Side-chain substitutions in a minibinder against a thioredoxin-like protein

The target is a thioredoxin-like fold domain-containing protein from the Parcubacteria group.

Target sequence: MITIQFVTVPGCHECAKAKKIFEELKPQYPEMQITEIDVTSPEGMTLVQKYGIFSSPGIIVNGELFSTGALKKDEFIKKLDELRK

Starting minibinder sequence: NSKEEKEKFVVVIEEVEKMFRLYRKKDKKGVYKQARKIRRLARKVGSKEFRVFAKLAIRGVLFAVENPEKVDDESFDGMERLFLILLRKVVSQ

Structure prediction before any mutation:
Amino acid sequence: MITIQFVTVPGCHECAKAKKIFEELKPQYPEMQITEIDVTSPEGMTLVQKYGIFSSPGIIVNGELFSTGALKKDEFIKKLDELRK
Amino acid sequence: NSKEEKEKFVVVIEEVEKMFRLYRKKDKKGVYKQARKIRRLARKVGSKEFRVFAKLAIRGVLFAVENPEKVDDESFDGMERLFLILLRKVVSQ
Repeated sequence: MITIQFVTVPGCHECAKAKKIFEELKPQYPEMQITEIDVTSPEGMTLVQKYGIFSSPGIIVNGELFSTGALKKDEFIKKLDELRK
Repeated sequence: NSKEEKEKFVVVIEEVEKMFRLYRKKDKKGVYKQARKIRRLARKVGSKEFRVFAKLAIRGVLFAVENPEKVDDESFDGMERLFLILLRKVVSQ
């Protein structure tokens, strides 16, 4: 199981791009479970502090900060393939 | 009193906004100077959470200064939106 915490900000263009990447990859990675978390929620504010998120979106994969800001599809695919083991 | 505490929060938020404007004016020296000012003022604010968000805003803008090819205007605008929302959220609590 690959758990993704997807920390988002309202009106965030890079967040919309990341959503498209998730939708494209879901058929190929059904083990991917994505939870979208609004940055202003108590959980979102906690995650920003815990992981040092300084850009949007914040993407946390299996409890490790993977990226902040623009999601790089190729790097994300490599991470997903790595975790399949 | 609560009025004086709110003024400290508001001053820091205004200085953070100025830091984002200095970056947009391509004033790199101004950004570094502004970051030091924000750190000094934020230490005087009684909210640890606010201080952490102010420090993260500085980290984000300095990342953009040092890696301009990785942060386009749209992403930078999003960074400002992120931190102003968070800082204002703490004040409203």

All structures and binding effects described here are computational predictions, not measurements.

The first candidate, L56→Y in binder helix 3, ranks about level with the starting design, which remains the baseline. Leucine lies against target V48 and G52, whereas tyrosine meets target Q49. Elsewhere the binder gains backbone hydrogen bonds to target S55 and loses a hydrogen bond to Q49, so gains and losses may cancel.

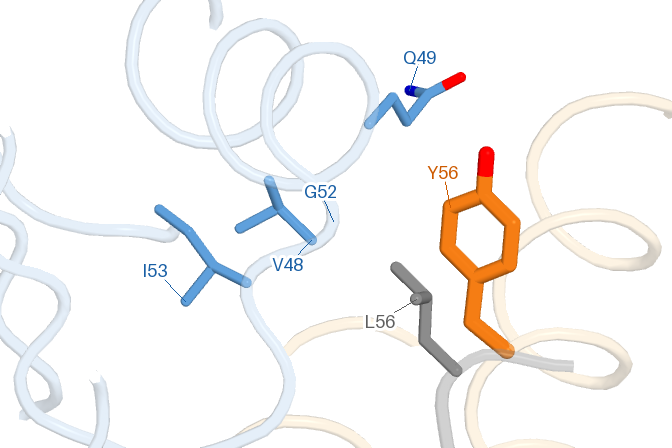
L56→Y, with the old side chain in gray, the new one in orange and target V48, Q49, G52 and I53 in blue. Dashes in these pictures mark polar contacts in a single prediction; the discussion ignores those that don't recur across predictions.

I85→P, in helix 4, is predicted to bind worse and is dropped. Isoleucine rests on target T40, which proline hardly reaches. Proline also lacks the amide hydrogen used in helical hydrogen bonding and may distort the helix.

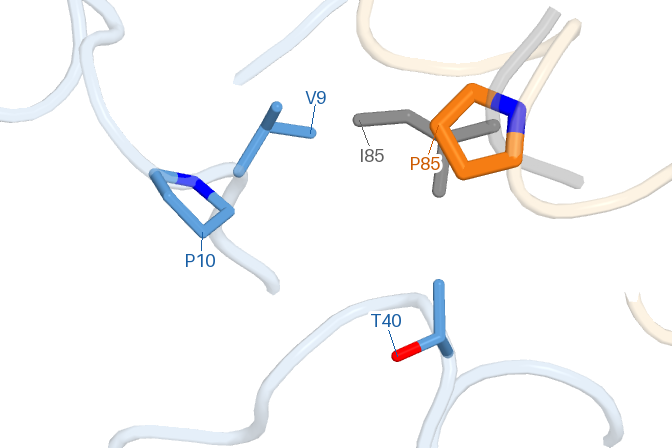
I85→P beside target V9, P10 and T40.

F83→N + I85→L, both in helix 4, ranks higher and becomes the baseline. Position 83 trades packing against target F54 for a hydrogen bond to its backbone, while L85 only grazes target V9, P10 and T40. Binder M79 and L82 gain contacts with target F54 and S56, respectively, and binder E74 forms a salt bridge with target K17. The asparagine amide plausibly satisfies an exposed backbone group, but neither substitution is tested alone.

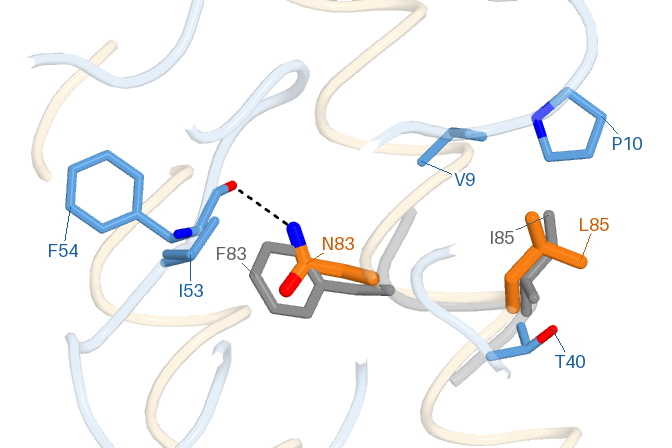
F83→N + I85→L with target V9, P10, T40, I53 and F54.

L56→M + L82→Y comes out behind and is not kept. M56 retains target G52 but exchanges V48 for F54. In helix 4, Y82 preserves leucine's contacts with target V9, V39 and F54 to S56, and adds packing and a hydrogen bond to the backbone at I53. These contacts do not readily explain the decline.

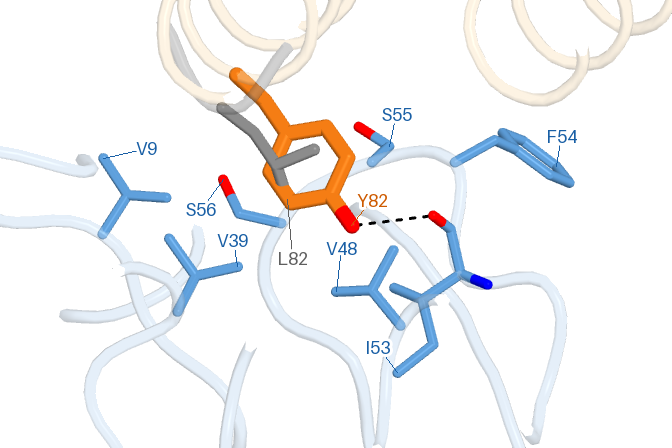
L82→Y among target V9, V39, I53, F54, S55 and S56.

With L82→G + N83→D, the design is far less likely to bind, by the model, and the baseline stands. No reliable complex is predicted. Glycine removes the side chain lying against target V9, V39 and F54, and aspartate cannot donate a hydrogen bond to the F54 backbone as asparagine can. Either change could be responsible.

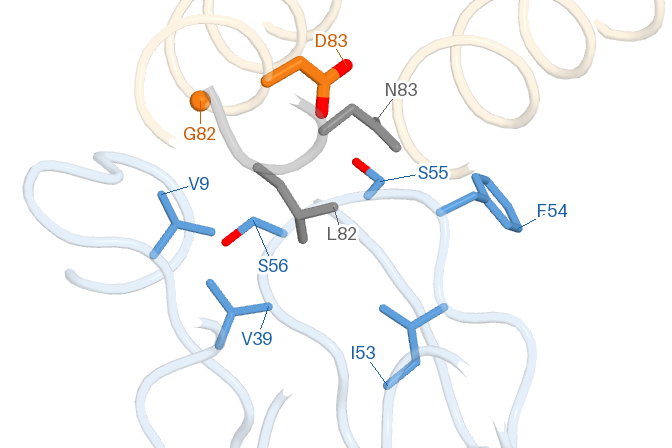
L82→G + N83→D with target V9, V39, F54, S55 and S56.

M79→F, in helix 4, ranks far lower and is discarded. Methionine contacts target F54 and S55, but the variant cannot be placed on the target with confidence. A rigid ring may not fit where the flexible chain does.

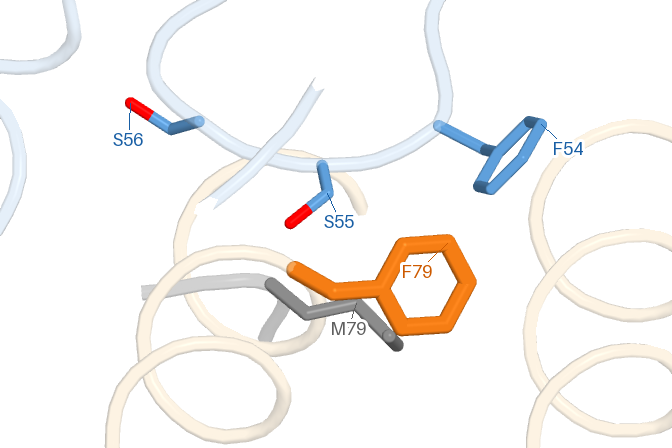
M79→F near target F54, S55 and S56.

E17→K + M79→I leaves the ranking essentially unchanged and is not adopted. Position 17, in helix 1, has no stable target contact with either charge. I79 keeps target S55 but loses F54, suggesting that this particular contact with F54 is dispensable.

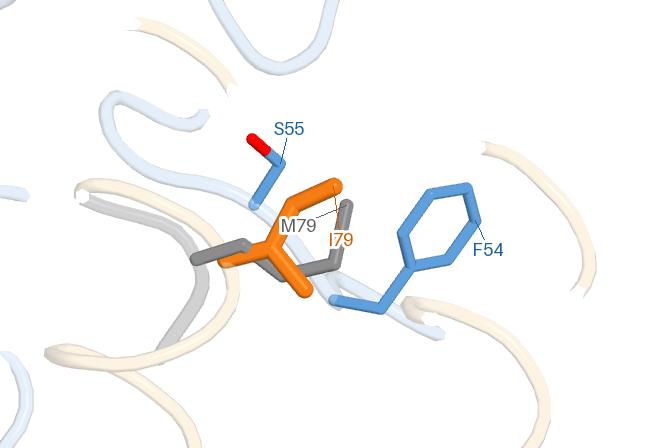
M79→I beside target F54 and S55.

F53→R + L86→F is predicted to bind far worse and is rejected. In the baseline, binder F53 in helix 3 covers target M45, V48 and Q49, and L86 in helix 4 meets target V39 and V48. The variant has no dependable binding geometry. A charge on this largely nonpolar patch, crowding by the new ring, or both could account for that.

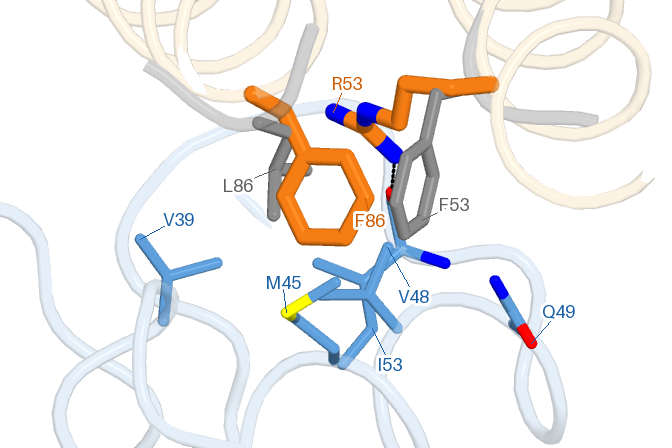
F53→R + L86→F with target V39, M45, V48 and Q49.

For V52→I + E74→G the prediction is about the same, so the baseline is retained. Either side chain at position 52, in helix 3, touches target Q49. In helix 4, glycine gives up a hydrogen bond and packing with target H13 and the salt bridge with target K17, but also removes a negative charge near target E14. These effects may offset one another, or each may be small.

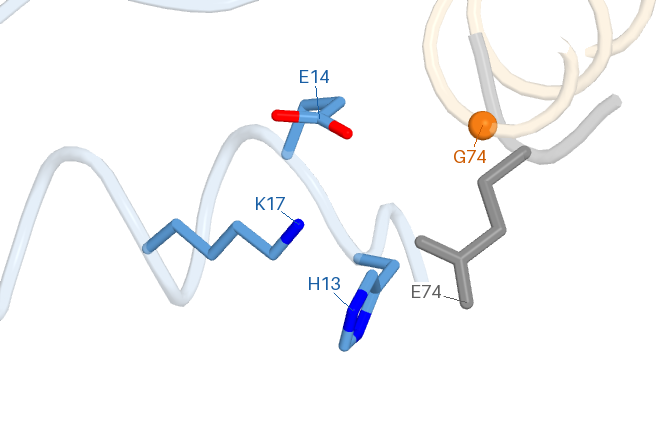
E74→G near target H13, E14 and K17.

L56→E + V90→L falls far behind in the prediction and is set aside. E56 keeps target G52 but loses V48, while position 90 in helix 4 only skims target M45 before and after. The cost of placing a carboxylate against a nonpolar surface is a likely cause, although the pair is not separated.

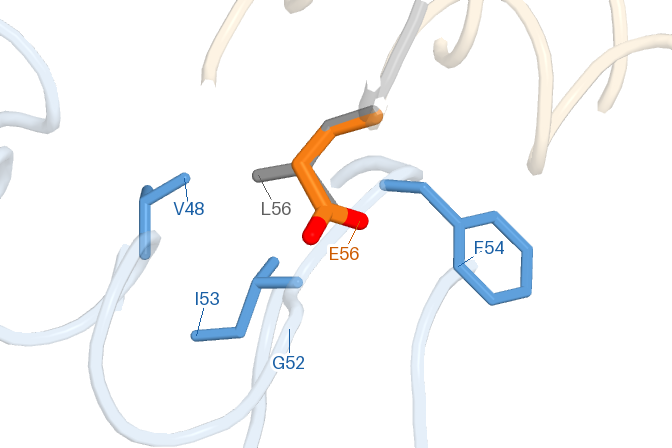
L56→E with target V48, G52, I53 and F54.

L82→F ranks on a par with the baseline and is not carried forward. Phenylalanine keeps all of leucine's contacts and adds target I53. The site evidently has room for a ring, which suggests that the earlier loss with L56→M + L82→Y involves the hydroxyl or the methionine.

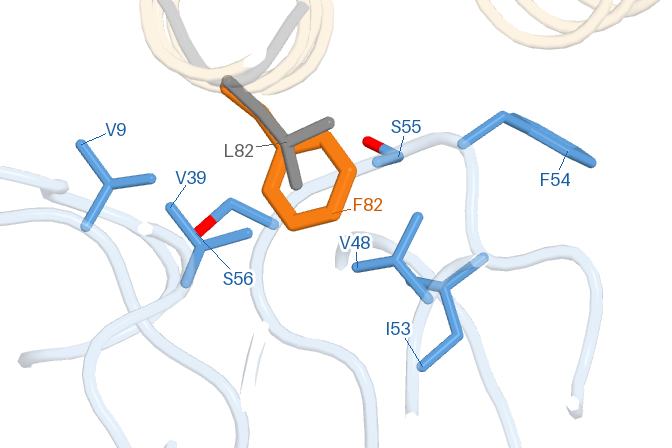
L82→F among target V9, V39, I53, F54, S55 and S56.

Q93→R, at the binder's C terminus, makes no appreciable difference to predicted binding and is left out. Glutamine only brushes target M45, and arginine finds no lasting partner, consistent with a peripheral position.

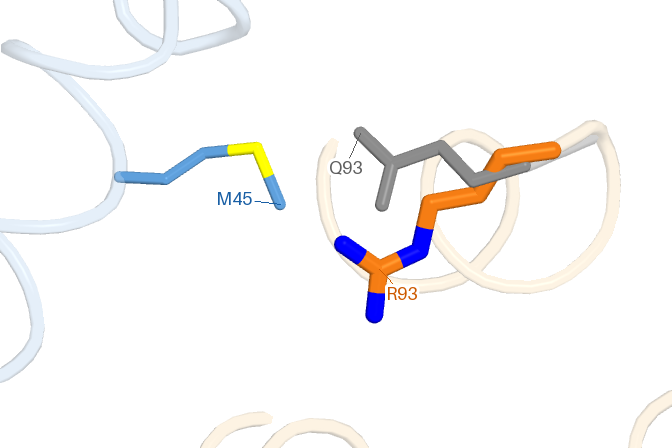
Q93→R and target M45.

G78→D, in helix 4, is predicted to bind better and joins the baseline. Glycine scarcely reaches target S56, whereas aspartate sits against target C12 and H13 and hydrogen bonds to the H13 side chain and the backbone of H13 and E14. These residues begin a target helix, where free backbone amides suit a carboxylate. Such capping probably outweighs repulsion from the target E14 side chain.

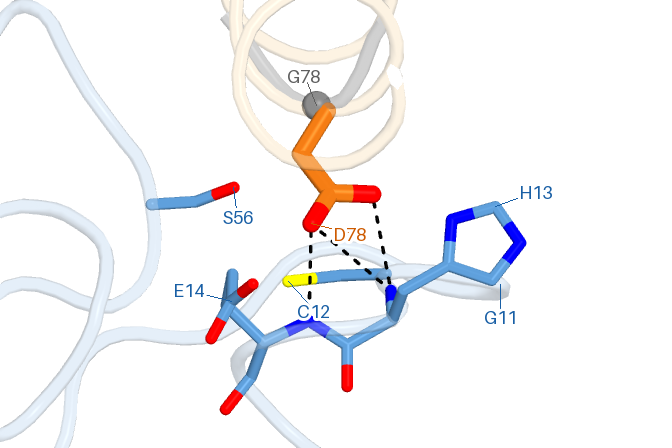
G78→D with target G11, C12, H13, E14 and S56.

F9→M + L85→A comes out ahead, and both substitutions are kept. Binder position 9, in helix 1, makes no persistent target contact in either form. Leucine at 85 has come to rest on target T40 in the baseline, while alanine only grazes target V9, V39 and T40. Binder E49 gains contact with target M45, but other contacts lapse, including the bond from D78 to the target H13 side chain. The contacts offer no clear reason for the gain.

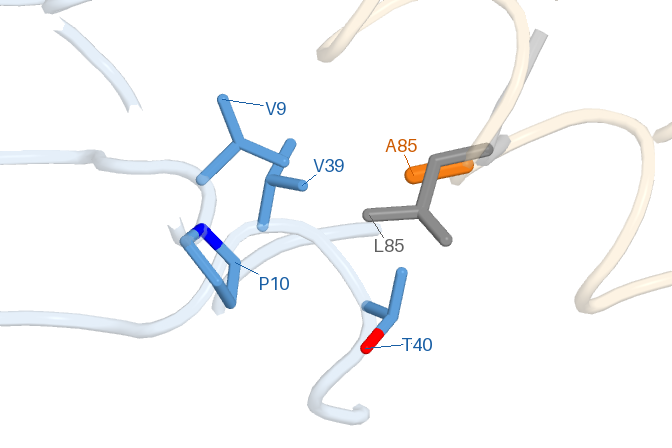
L85→A beside target V9, P10, V39 and T40.

By the model, L56→T + N83→F is less likely to bind, and the baseline is unchanged. Position 56 shifts from target G52 to F54, and the restored F83 lies against target F54 without the hydrogen bond to its backbone. This agrees with a useful role for N83, though threonine, a poor helix former, may also contribute.

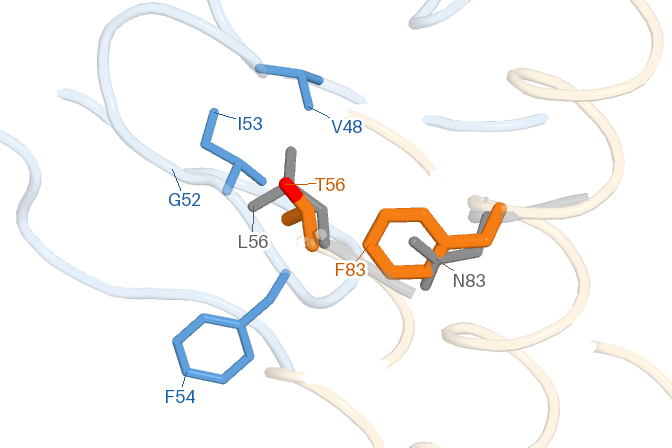
L56→T + N83→F with target V48, G52, I53 and F54.

M79→Y + L86→Y ranks far lower and is not retained. In the baseline, M79 lightly touches target F54 and S55, and L86 sits against target V39 and V48. The variant yields no trustworthy complex. As in the earlier candidates with phenylalanine at these positions, aromatic bulk may keep helix 4 from seating.

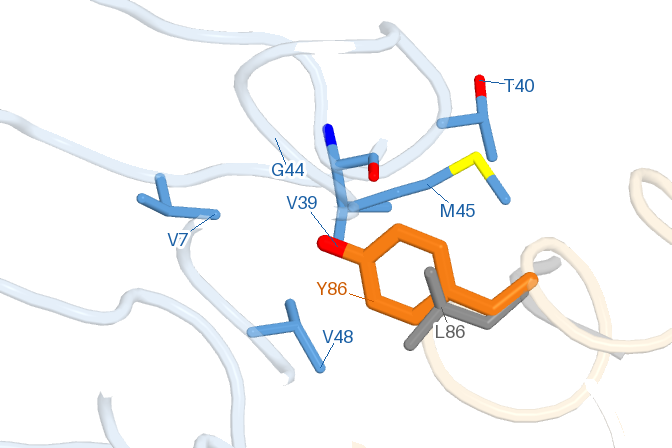
L86→Y, laid onto the earlier design's pose, with target V7, V39, T40, G44, M45 and V48.

V52→T + L82→I comes out roughly even with the baseline and does not replace it. Position 52 stays in marginal contact with target Q49. I82 keeps target V9, V39 and S56 and exchanges F54 for S55, so similar nonpolar coverage appears to suffice.

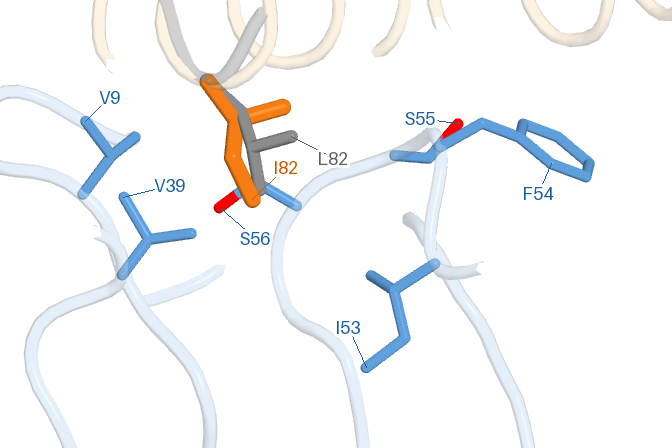
L82→I among target V9, V39, F54, S55 and S56.

The best design of the series carries F9→M + G78→D + F83→N + I85→A relative to the start. It ranks far higher than the starting design, and its interface is predicted with confidence.

Final sequence: NSKEEKEKMVVVIEEVEKMFRLYRKKDKKGVYKQARKIRRLARKVGSKEFRVFAKLAIRGVLFAVENPEKVDDESFDDMERLNLALLRKVVSQ

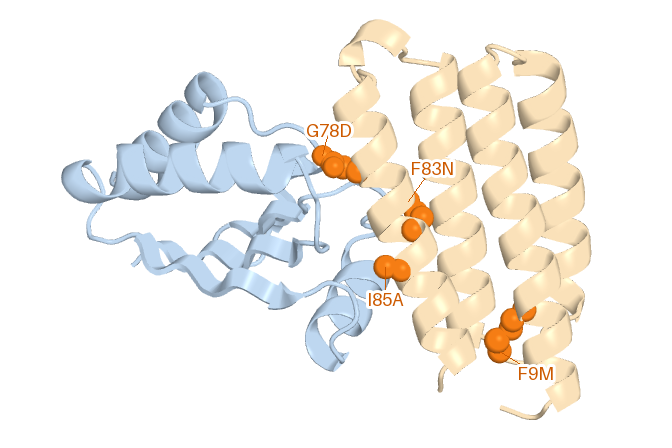
The final complex, with the target in pale blue, the binder in pale orange and side chains that differ from the start as orange spheres.

Against this target, the predictions favor a nonpolar core presented by binder helices 3 and 4. Binder F53 covers target M45, V48 and Q49, L86 meets target V39 and V48, and L56 lies on target G52, while binder R59 and F63 contact target F54. Position 82, facing target V9 and V39, suits a sizeable hydrophobic side chain, with leucine, phenylalanine and isoleucine ranking alike.

Around this core, the predictions favor short polar side chains that bond to the target backbone. Aspartate at 78, facing target H13 and E14, has the most direct support. Asparagine at 83, bonded to target F54, and alanine at 85 are supported only by paired substitutions. Binder positions 17, 52, 74 and 93 tolerate the changes tried. The predictions argue against proline at 85 and aromatic rings at 79, where methionine or isoleucine fits. With less certainty, because the substitutions come in pairs, they also disfavor rings at 86, charges at 53, 56 or 83, and glycine at 82.